# Nanobody design against Limosilactobacillus dUTPase

Target dUTPase: MINWTTLLHQVIDLELDVDEAKELTIGPEARKQTIFVALDVELAKLANSNGWFNVLDQPTEDAPKAFEHYLKSLELLLLFSAKQQWTHLIVMDQKQWDLIKRTKPTTKLADLNKQYLAIKHFLNDAYYNHRQESFRHAWHLLIKWGMVDLGFSSEEITTKYKELIEQQRAHWVKD

Starting nanobody: DVQLQASGGGSVQAGGSLRLSCVASQNLPRFYEVGWYRQVPGSQRERVALINLGRISYAGSVEGRFTISRDNAKNSIYLQMNNLKPEDSAVYYCRAVSSSEYWGQGTQVTVSS

Predicted structure:
Amino acid sequence: MINWTTLLHQVIDLELDVDEAKELTIGPEARKQTIFVALDVELAKLANSNGWFNVLDQPTEDAPKAFEHYLKSLELLLLFSAKQQWTHLIVMDQKQWDLIKRTKPTTKLADLNKQYLAIKHFLNDAYYNHRQESFRHAWHLLIKWGMVDLGFSSEEITTKYKELIEQQRAHWVKD
Amino acid sequence: DVQLQASGGGSVQAGGSLRLSCVASQNLPRFYEVGWYRQVPGSQRERVALINLGRISYAGSVEGRFTISRDNAKNSIYLQMNNLKPEDSAVYYCRAVSSSEYWGQGTQVTVSS
């Protein structure tokens, strides 16, 4: 099972370093909204990497980019949980983990549509209506999407998430 | 690490058929996208057929003649090529994608008039 608390601390530490390096002075609500908008964009890029919903165009996807957008979505969702003071909601016991890992992969267009719209619904409900259970549902669906539907392994996620964090740190932060 | 081994190419007369196979060394079910690409010397590799999640798609030039399939129990990806034309002559490469992309070594298909 992935240690989600470790991944959460990594992105929190990154944000602190980037804020210091960039000397950002935005209010707490604007920061939360910025993270939420960035998350929304990365979820759309993840979906577009597969492109199942392209009914008017030829399927065009950048399949190698799907993992990158998944890692960025994890990063931003975890950071959002910190801004909502909901970090206890990302903790997962072995029973919850096993339940998610046993779900059937979603591969049909109609079901992929429903899954994507559910994630967006629950995130919006969590933000606007302060619904912790909606956040937990969106969180579990994002885990399922990457690990069950797209087949990303715990080792790949853990290793490459850390690499992404360090690449972002190196880009924005001097020694 | 995953290796893909392509086979089944060869020479055939126009109108003939070939079946390409690509065997993954392990764990084919974890790849959400599998496909076949082809390349003639001096050109870019072009998409021929894909399975992305549950969706199958083909290049327009091969639609109706080629059929892609996968057998996860055998870690195998197939391309059935019917009614072959000289313009189908190329090296055919299988591809599998998860967190990374993996390519087979290619198999030559030659279609004579």
């Amino acid at each position: 099972m992935i240690n989600w608390t470790t991944l959460l601390h990594q992105v929190i530490d990154l944000e602190l370093d980037v804020d210091e390096a960039k000397e950002l002075t935005i209010g707490p609500e604007a920061r939360k909204q910025t993270i939420f908008v960035a998350l929304d964009v990365e979820l759309a890029k993840l979906a577009n990497s597969n492109g199942w919903f392209n009914v008017l165009d030829q399927p065009t996807e950048d399949a190698p980019k799907a993992f990158e957008h998944y890692l960025k979505s994890l990063e931003l969702l975890l950071l959002f949980s910190a801004k909502q003071q909901w970090t206890h909601l990302i903790v997962m016991d072995q029973k919850q983990w096993d339940l998610i890992k046993r779900t059937k992969p979603t591969t049909k267009l109609a079901d992929l549509n429903k899954q994507y719209l559910a994630i967006k619904h629950f995130l919006n409900d969590a933000y606007y209506n302060h619904r912790q259970e909606s956040f937990r549902h969106a969180w579990h669906l994002l885990i399922k999407w990457g690990m069950v539907d797209l087949g990303f392994s715990s080792e790949e996620i853990t290793t490459k998430y850390k690499e992404l964090i360090e690449q972002q740190r190196a880009h924005w932060v001097k020694d | 690490d995953v290796q893909l081994q392509a086979s089944g190419g060869g020479s055939v007369q126009a109108g003939g058929s070939l079946r390409l196979s690509c065997v993954a060394s392990q764990n084919l079910p974890r790849f959400y996208e599998v496909g076949w690409y082809r390349q003639v010397p001096g050109s870019q590799r072009e998409r021929v057929a894909l399975i992305n999640l549950g969706r199958i798609s083909y290049a327009g030039s091969v639609e109706g003649r080629f059929t892609i399939s996968r057998d996860n129990a055998k870690n195998s990806i197939y391309l059935q090529m019917n009614n072959l034309k000289p313009e189908d002559s190329a090296v055919y490469y299988c591809r599998a994608v998860s967190s990374s992309e993996y390519w087979g070594q290619g198999t030559q298909v030659t279609v004579s008039s």

The site combined the target's helical residues Asn50, Ala63, Pro64, Phe67, Leu112, Leu150 and Glu156 with loops around Gly51, Thr107 and Phe152. The nanobody initially reached it through CDR1 (Tyr32), CDR2 (Leu53 to Arg55) and CDR3 (Val97, Ser99, Glu101).

Every structure and outcome here was computed, not measured. All changes are in the nanobody, numbered sequentially rather than by an antibody scheme. Each candidate was built from, and compared with, the running best.

## p.Tyr32Trp and p.Ser98Arg

This pair was expected to help greatly and became the running best. In CDR1, Trp32 traded tyrosine's packing on target Phe152 and hydrogen bond to Ala63 for packing on Ala66, while still covering Asn50, Ala63 and Leu150. In CDR3, Arg98 replaced a barely engaged serine, lying against target Gly151 and forming a salt bridge with Glu156.

Nanobody Arg30 and Tyr37 gained hydrogen bonds, while Gly54 and Arg55 lost theirs. Neither change could be credited alone.

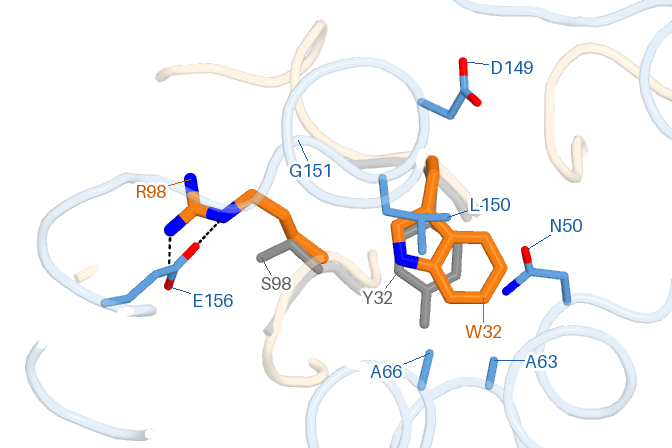
p.Tyr32Trp and p.Ser98Arg near target Asn50, Ala63, Leu150 and Glu156, with old side chains gray, new ones orange and target residues blue. In every panel, a dashed line is a polar contact in that particular model; a bond that most other predictions lack is treated as absent in the text.

## p.Gly54Thr

Threonine at this CDR2 position was expected to hurt and was dropped. Glycine had only grazed target Thr107, whereas threonine packed against it and hydrogen-bonded to its backbone. These gains did not explain the result; the loop may have needed glycine's flexibility.

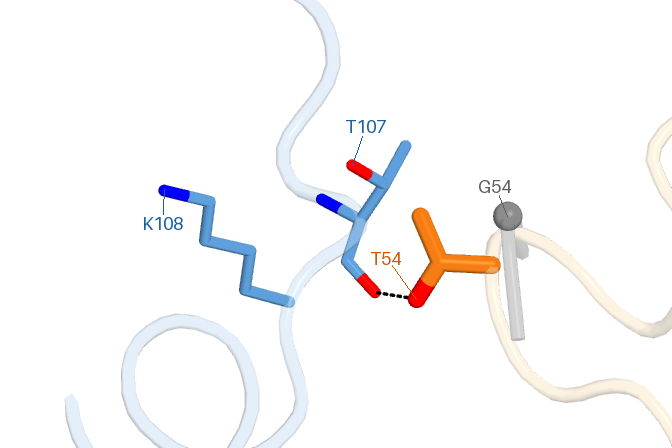
p.Gly54Thr beside target Thr107 and Lys108.

## p.Arg30Thr and p.Ser99Glu

Together, these changes were expected to hurt, and the running best stood. Thr30 in CDR1 lost arginine's hydrogen bonds to the target backbone at Gly151 and Phe152. Glu99 in CDR3 still packed on target Phe67 and Phe152, but replaced serine's hydrogen bond to Glu156 with a nearby like charge, a plausible source of repulsion.

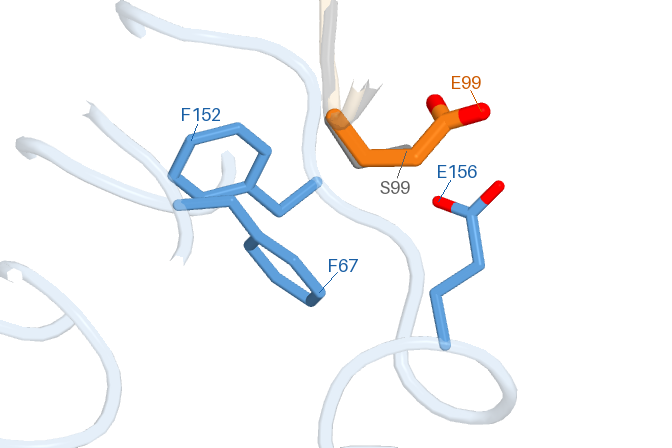
p.Ser99Glu among target Phe67, Phe152 and Glu156.

## p.Trp32His

This candidate was expected to hurt badly and was rejected. Histidine touched target Leu150 and hydrogen-bonded to its backbone, but gave up tryptophan's packing on Asn50, Ala63 and Ala66. Nanobody Asn52 gained a hydrogen bond to target Asn50, yet the smaller, more polar ring probably left the patch underfilled.

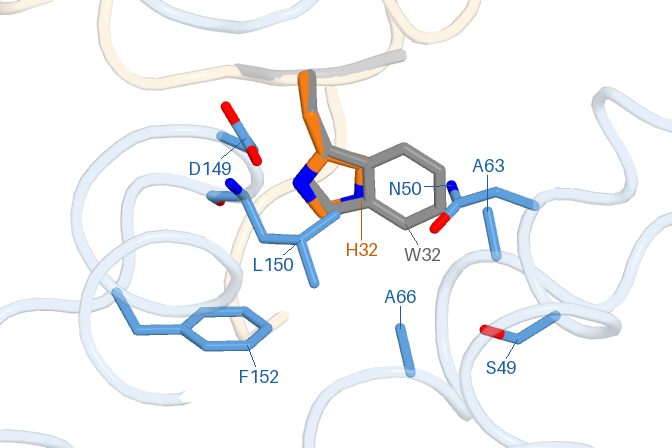
p.Trp32His near target Asn50, Ala63, Ala66 and Leu150.

## p.Arg30Asn

Asparagine was expected to make little difference, so Arg30 stayed. The shorter side chain merely brushed target Leu150 and Gly151, losing the backbone hydrogen bonds to Gly151 and Phe152. Those bonds therefore seemed dispensable, which cast suspicion on p.Ser99Glu in the earlier pair, although it was never tested alone.

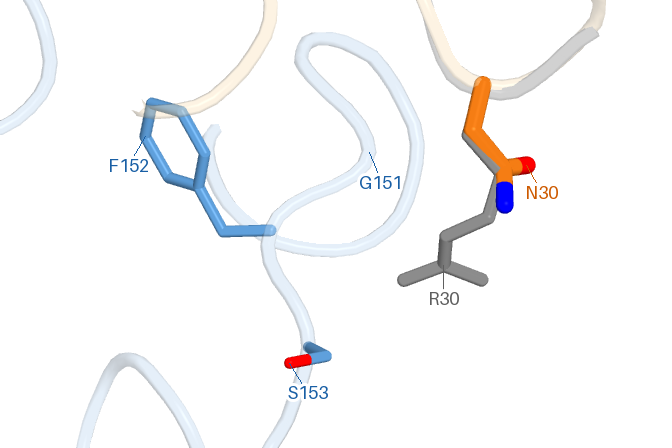
p.Arg30Asn beside target Gly151, Phe152 and Ser153.

## p.Glu101Phe

An aromatic ring at this CDR3 position was expected to hurt severely and was not kept. Both residues packed on target Pro64, so phenylalanine found no new partner. Meanwhile, nanobody Arg30 and Asn52 lost hydrogen bonds to the backbone of target Phe152 and Asn50, respectively, suggesting a wider shift.

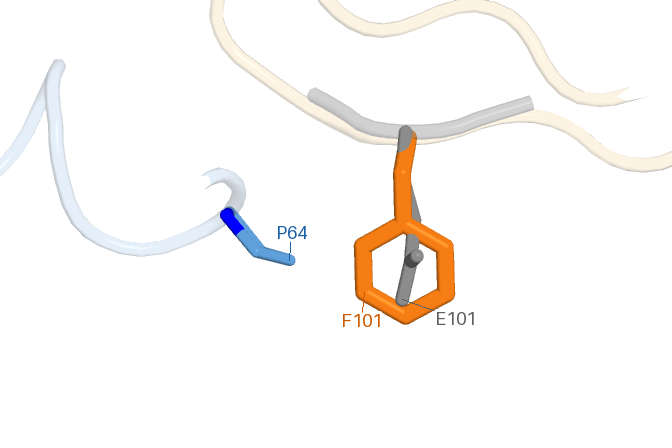
p.Glu101Phe against target Pro64.

## p.Leu53Asp

This CDR2 change was expected to hurt greatly and was discarded. Leucine had packed on target Asn50 and Leu112; with aspartate, no reliable binding arrangement emerged. A charge was probably costly to bury beside Leu112.

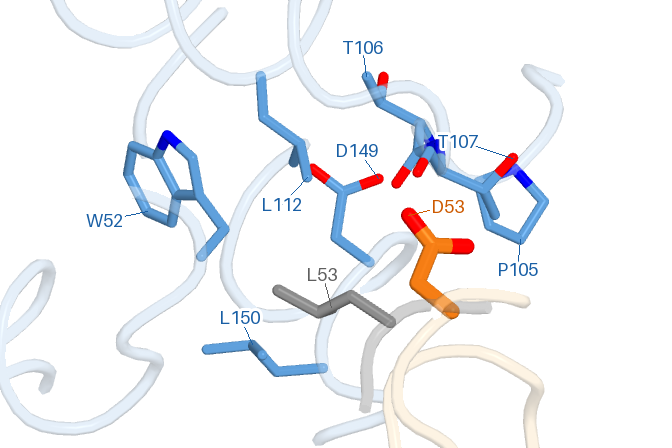
p.Leu53Asp overlaid on the earlier design's pose, near target Thr107, Leu112 and Asp149.

## p.Leu53Phe and p.Arg55Gln

These CDR2 changes were expected to help and entered the running best. Phe53 kept leucine's contacts with target Asn50 and Leu112 and extended to Thr107, Asp149 and Leu150, plausibly filling the pocket better. Gln55 hydrogen-bonded to the backbone of target Thr107, which arginine had only skimmed.

Nanobody Gly54 also regained its backbone bond to target Thr107, and Arg98 gained a bond to target Gly151. The benefit could not be assigned to either change.

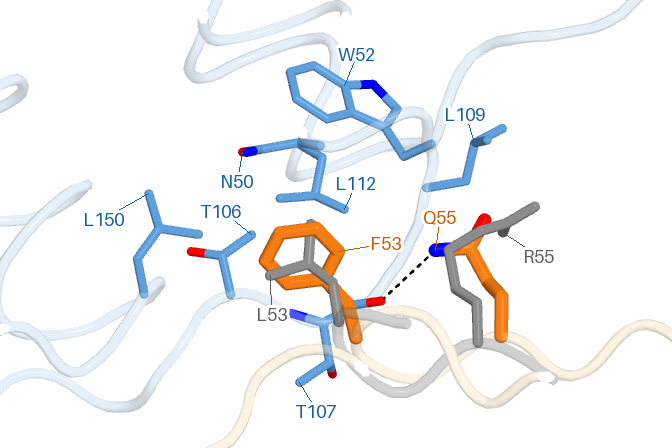
p.Leu53Phe and p.Arg55Gln near target Asn50, Thr107, Leu112 and Leu150.

## p.Trp32Arg and p.Arg98His

The combination was expected to hurt badly and was set aside. It removed both the aromatic ring covering target Ala63, Ala66 and Leu150 and the arginine paired with target Glu156. No dependable pose was found, and either loss might have been responsible.

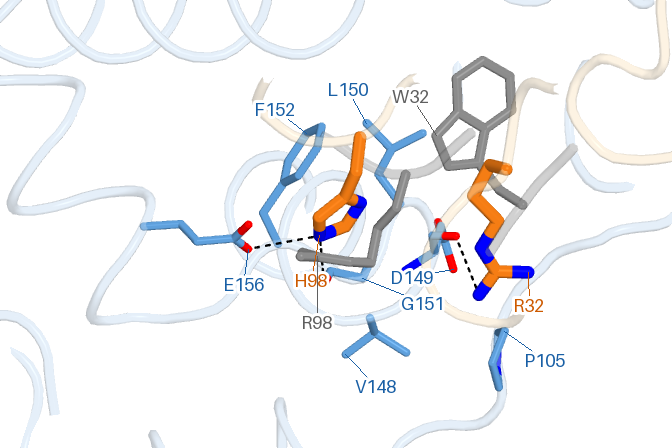
p.Trp32Arg and p.Arg98His with target Leu150, Gly151, Phe152 and Glu156.

## p.Glu33Gln

Neutralizing this CDR1 residue was expected to help, and the change was carried forward. Glutamate and glutamine alike made only glancing contact with target Asn50 and Ala63, so direct contacts did not explain the gain. Nanobody Arg95 newly packed on target Pro64, hinting at an indirect effect.

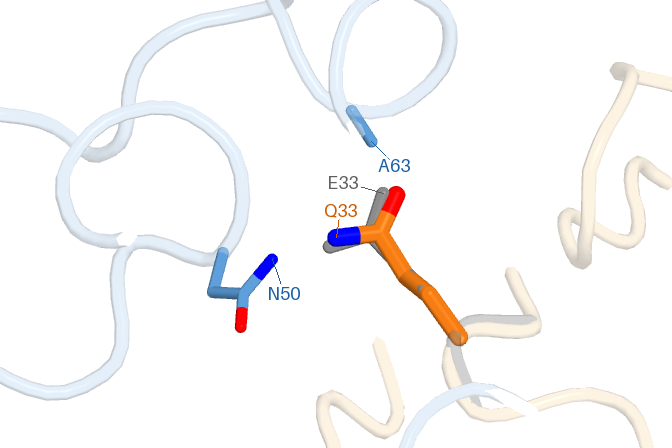
p.Glu33Gln near target Asn50 and Ala63.

## p.Arg98Phe

Phenylalanine here was expected to hurt greatly, and Arg98 was retained. Arginine had hydrogen-bonded to the backbone of target Gly151 and formed a salt bridge with Glu156. Phenylalanine could supply neither interaction, which likely explained why the complex could not be modelled with confidence.

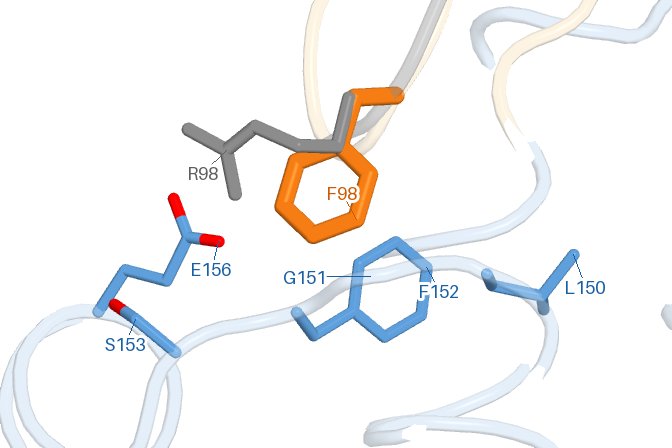
p.Arg98Phe overlaid on the earlier design's pose, near target Gly151 and Glu156.

## p.Phe53Trp and p.Ser99Thr

This candidate was expected to hurt heavily and was abandoned. Trp53 gained a hydrogen bond to the backbone of target Asn50 and packing on Asp149, but left Thr107. Nanobody Gly54 and Gln55 also lost their bonds to target Thr107, perhaps because the larger ring displaced CDR2. Thr99 kept serine's packing on target Phe67 and Phe152 but not its bond to Glu156. Either change could have contributed.

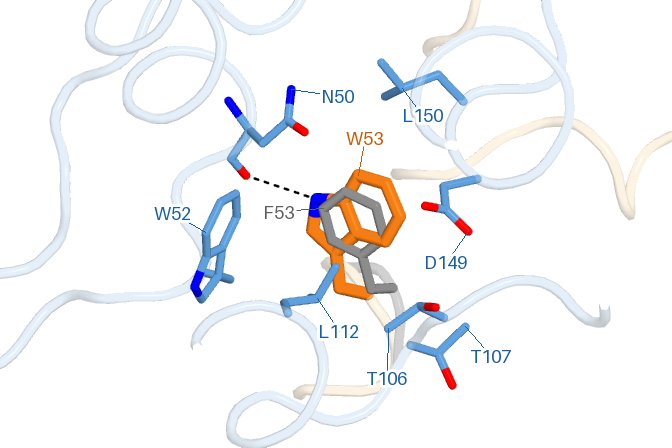
p.Phe53Trp among target Asn50, Thr107, Leu112 and Leu150.

## p.Asn52Phe and p.Val97Ile

Enlarging both residues was expected to hurt severely, leaving the running best unchanged. Asn52 in CDR2 had hydrogen-bonded to the backbone of target Asn50, and Val97 in CDR3 had rested on target Ala63. The candidate had no trustworthy pose, possibly through crowding or loss of that bond.

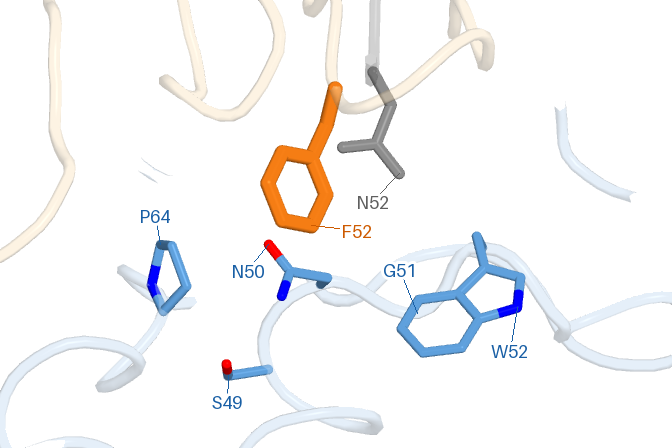
p.Asn52Phe near target Asn50, Gly51 and Trp52.

## p.Glu101Asn

The shorter, neutral side chain was expected to hurt and was not adopted. It packed on target Pro64 as glutamate had, and nanobody Asn52 gained a hydrogen bond to the backbone of target Gly51. The contacts offered no clear reason for the decline.

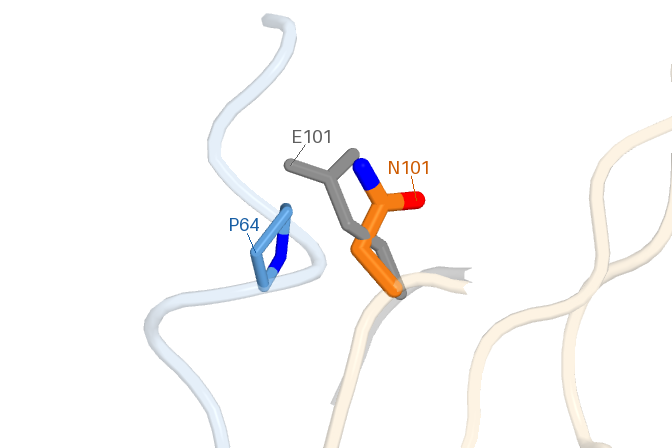
p.Glu101Asn against target Pro64.

## p.Glu101Phe with Phe53, Gln55 and Gln33 present

On the updated running best, this change was again expected to hurt, though less severely, and Glu101 remained. Phenylalanine preserved contact with target Pro64, but nanobody Arg95 lost its own packing there. Given the asparagine result too, glutamate's charge may have mattered.

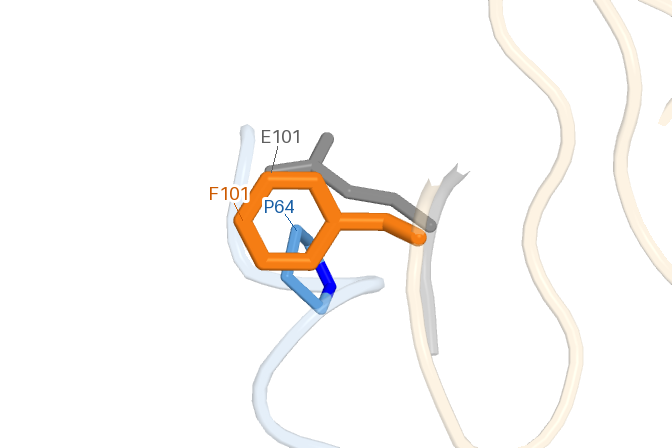
p.Glu101Phe against target Pro64 in the updated design.

## p.Asn52Asp and p.Gly54Tyr

This CDR2 pair was expected to hurt greatly and was rejected. Asp52 lost asparagine's hydrogen bond to the backbone of target Asn50. Tyr54 bonded to the backbone of target Trp52 and packed across Trp52, Thr107, Lys108, Leu109 and Leu112, but lacked glycine's backbone bond to Thr107.

Nanobody Gln55 also lost its bond to target Thr107, and Arg95 left target Pro64. The broader packing apparently did not compensate, though the two changes' effects were not separated.

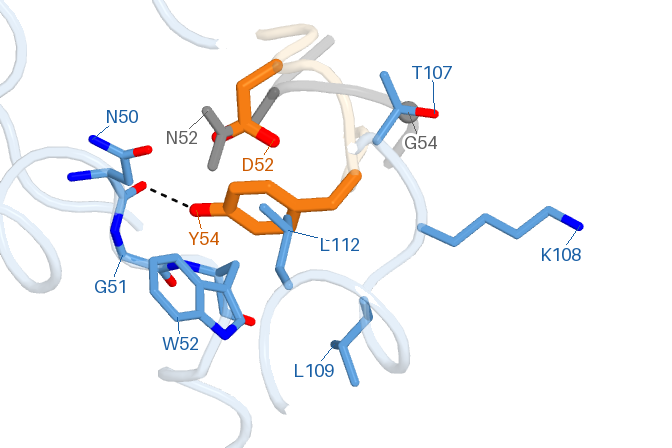
p.Asn52Asp and p.Gly54Tyr near target Asn50, Trp52, Thr107 and Leu112.

## The overall best design

Final nanobody: DVQLQASGGGSVQAGGSLRLSCVASQNLPRFWQVGWYRQVPGSQRERVALINFGQISYAGSVEGRFTISRDNAKNSIYLQMNNLKPEDSAVYYCRAVRSSEYWGQGTQVTVSS

The best design carried p.Tyr32Trp, p.Glu33Gln, p.Leu53Phe, p.Arg55Gln and p.Ser98Arg. It was predicted to bind far better than the start, with a confidently modelled interface. Its framework also took part: Tyr37 hydrogen-bonded to target Glu61, while Arg47 formed a salt bridge with that glutamate, as did Arg95 of CDR3.

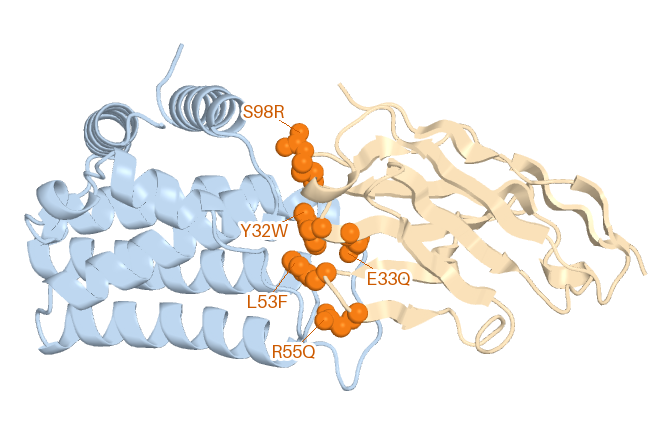
The final complex, with the target pale blue, the nanobody pale orange and changed side chains shown as orange spheres.

## What the predictions favored

The predictions favored tryptophan at nanobody position 32, covering target Asn50, Ala63, Ala66 and Leu150, and a hydrophobic residue at 53 beside target Leu112, with phenylalanine in the best design. Target Glu156 was best matched by nanobody Arg98 and the small hydrogen-bond donor Ser99.

In CDR2, the favored arrangement had Asn52, Gly54 and Gln55 bonding to the target backbone at Asn50 and Thr107. Neutral Gln33 and acidic Glu101 were preferred for less clear reasons, while position 30 tolerated asparagine.

The predictions argued against histidine at nanobody position 32, aspartate at 53, a side chain at 54 and phenylalanine at 98. Less certainly, because the evidence came from paired changes, they also disfavored replacing Asn52, enlarging Phe53 or placing an acid next to target Glu156.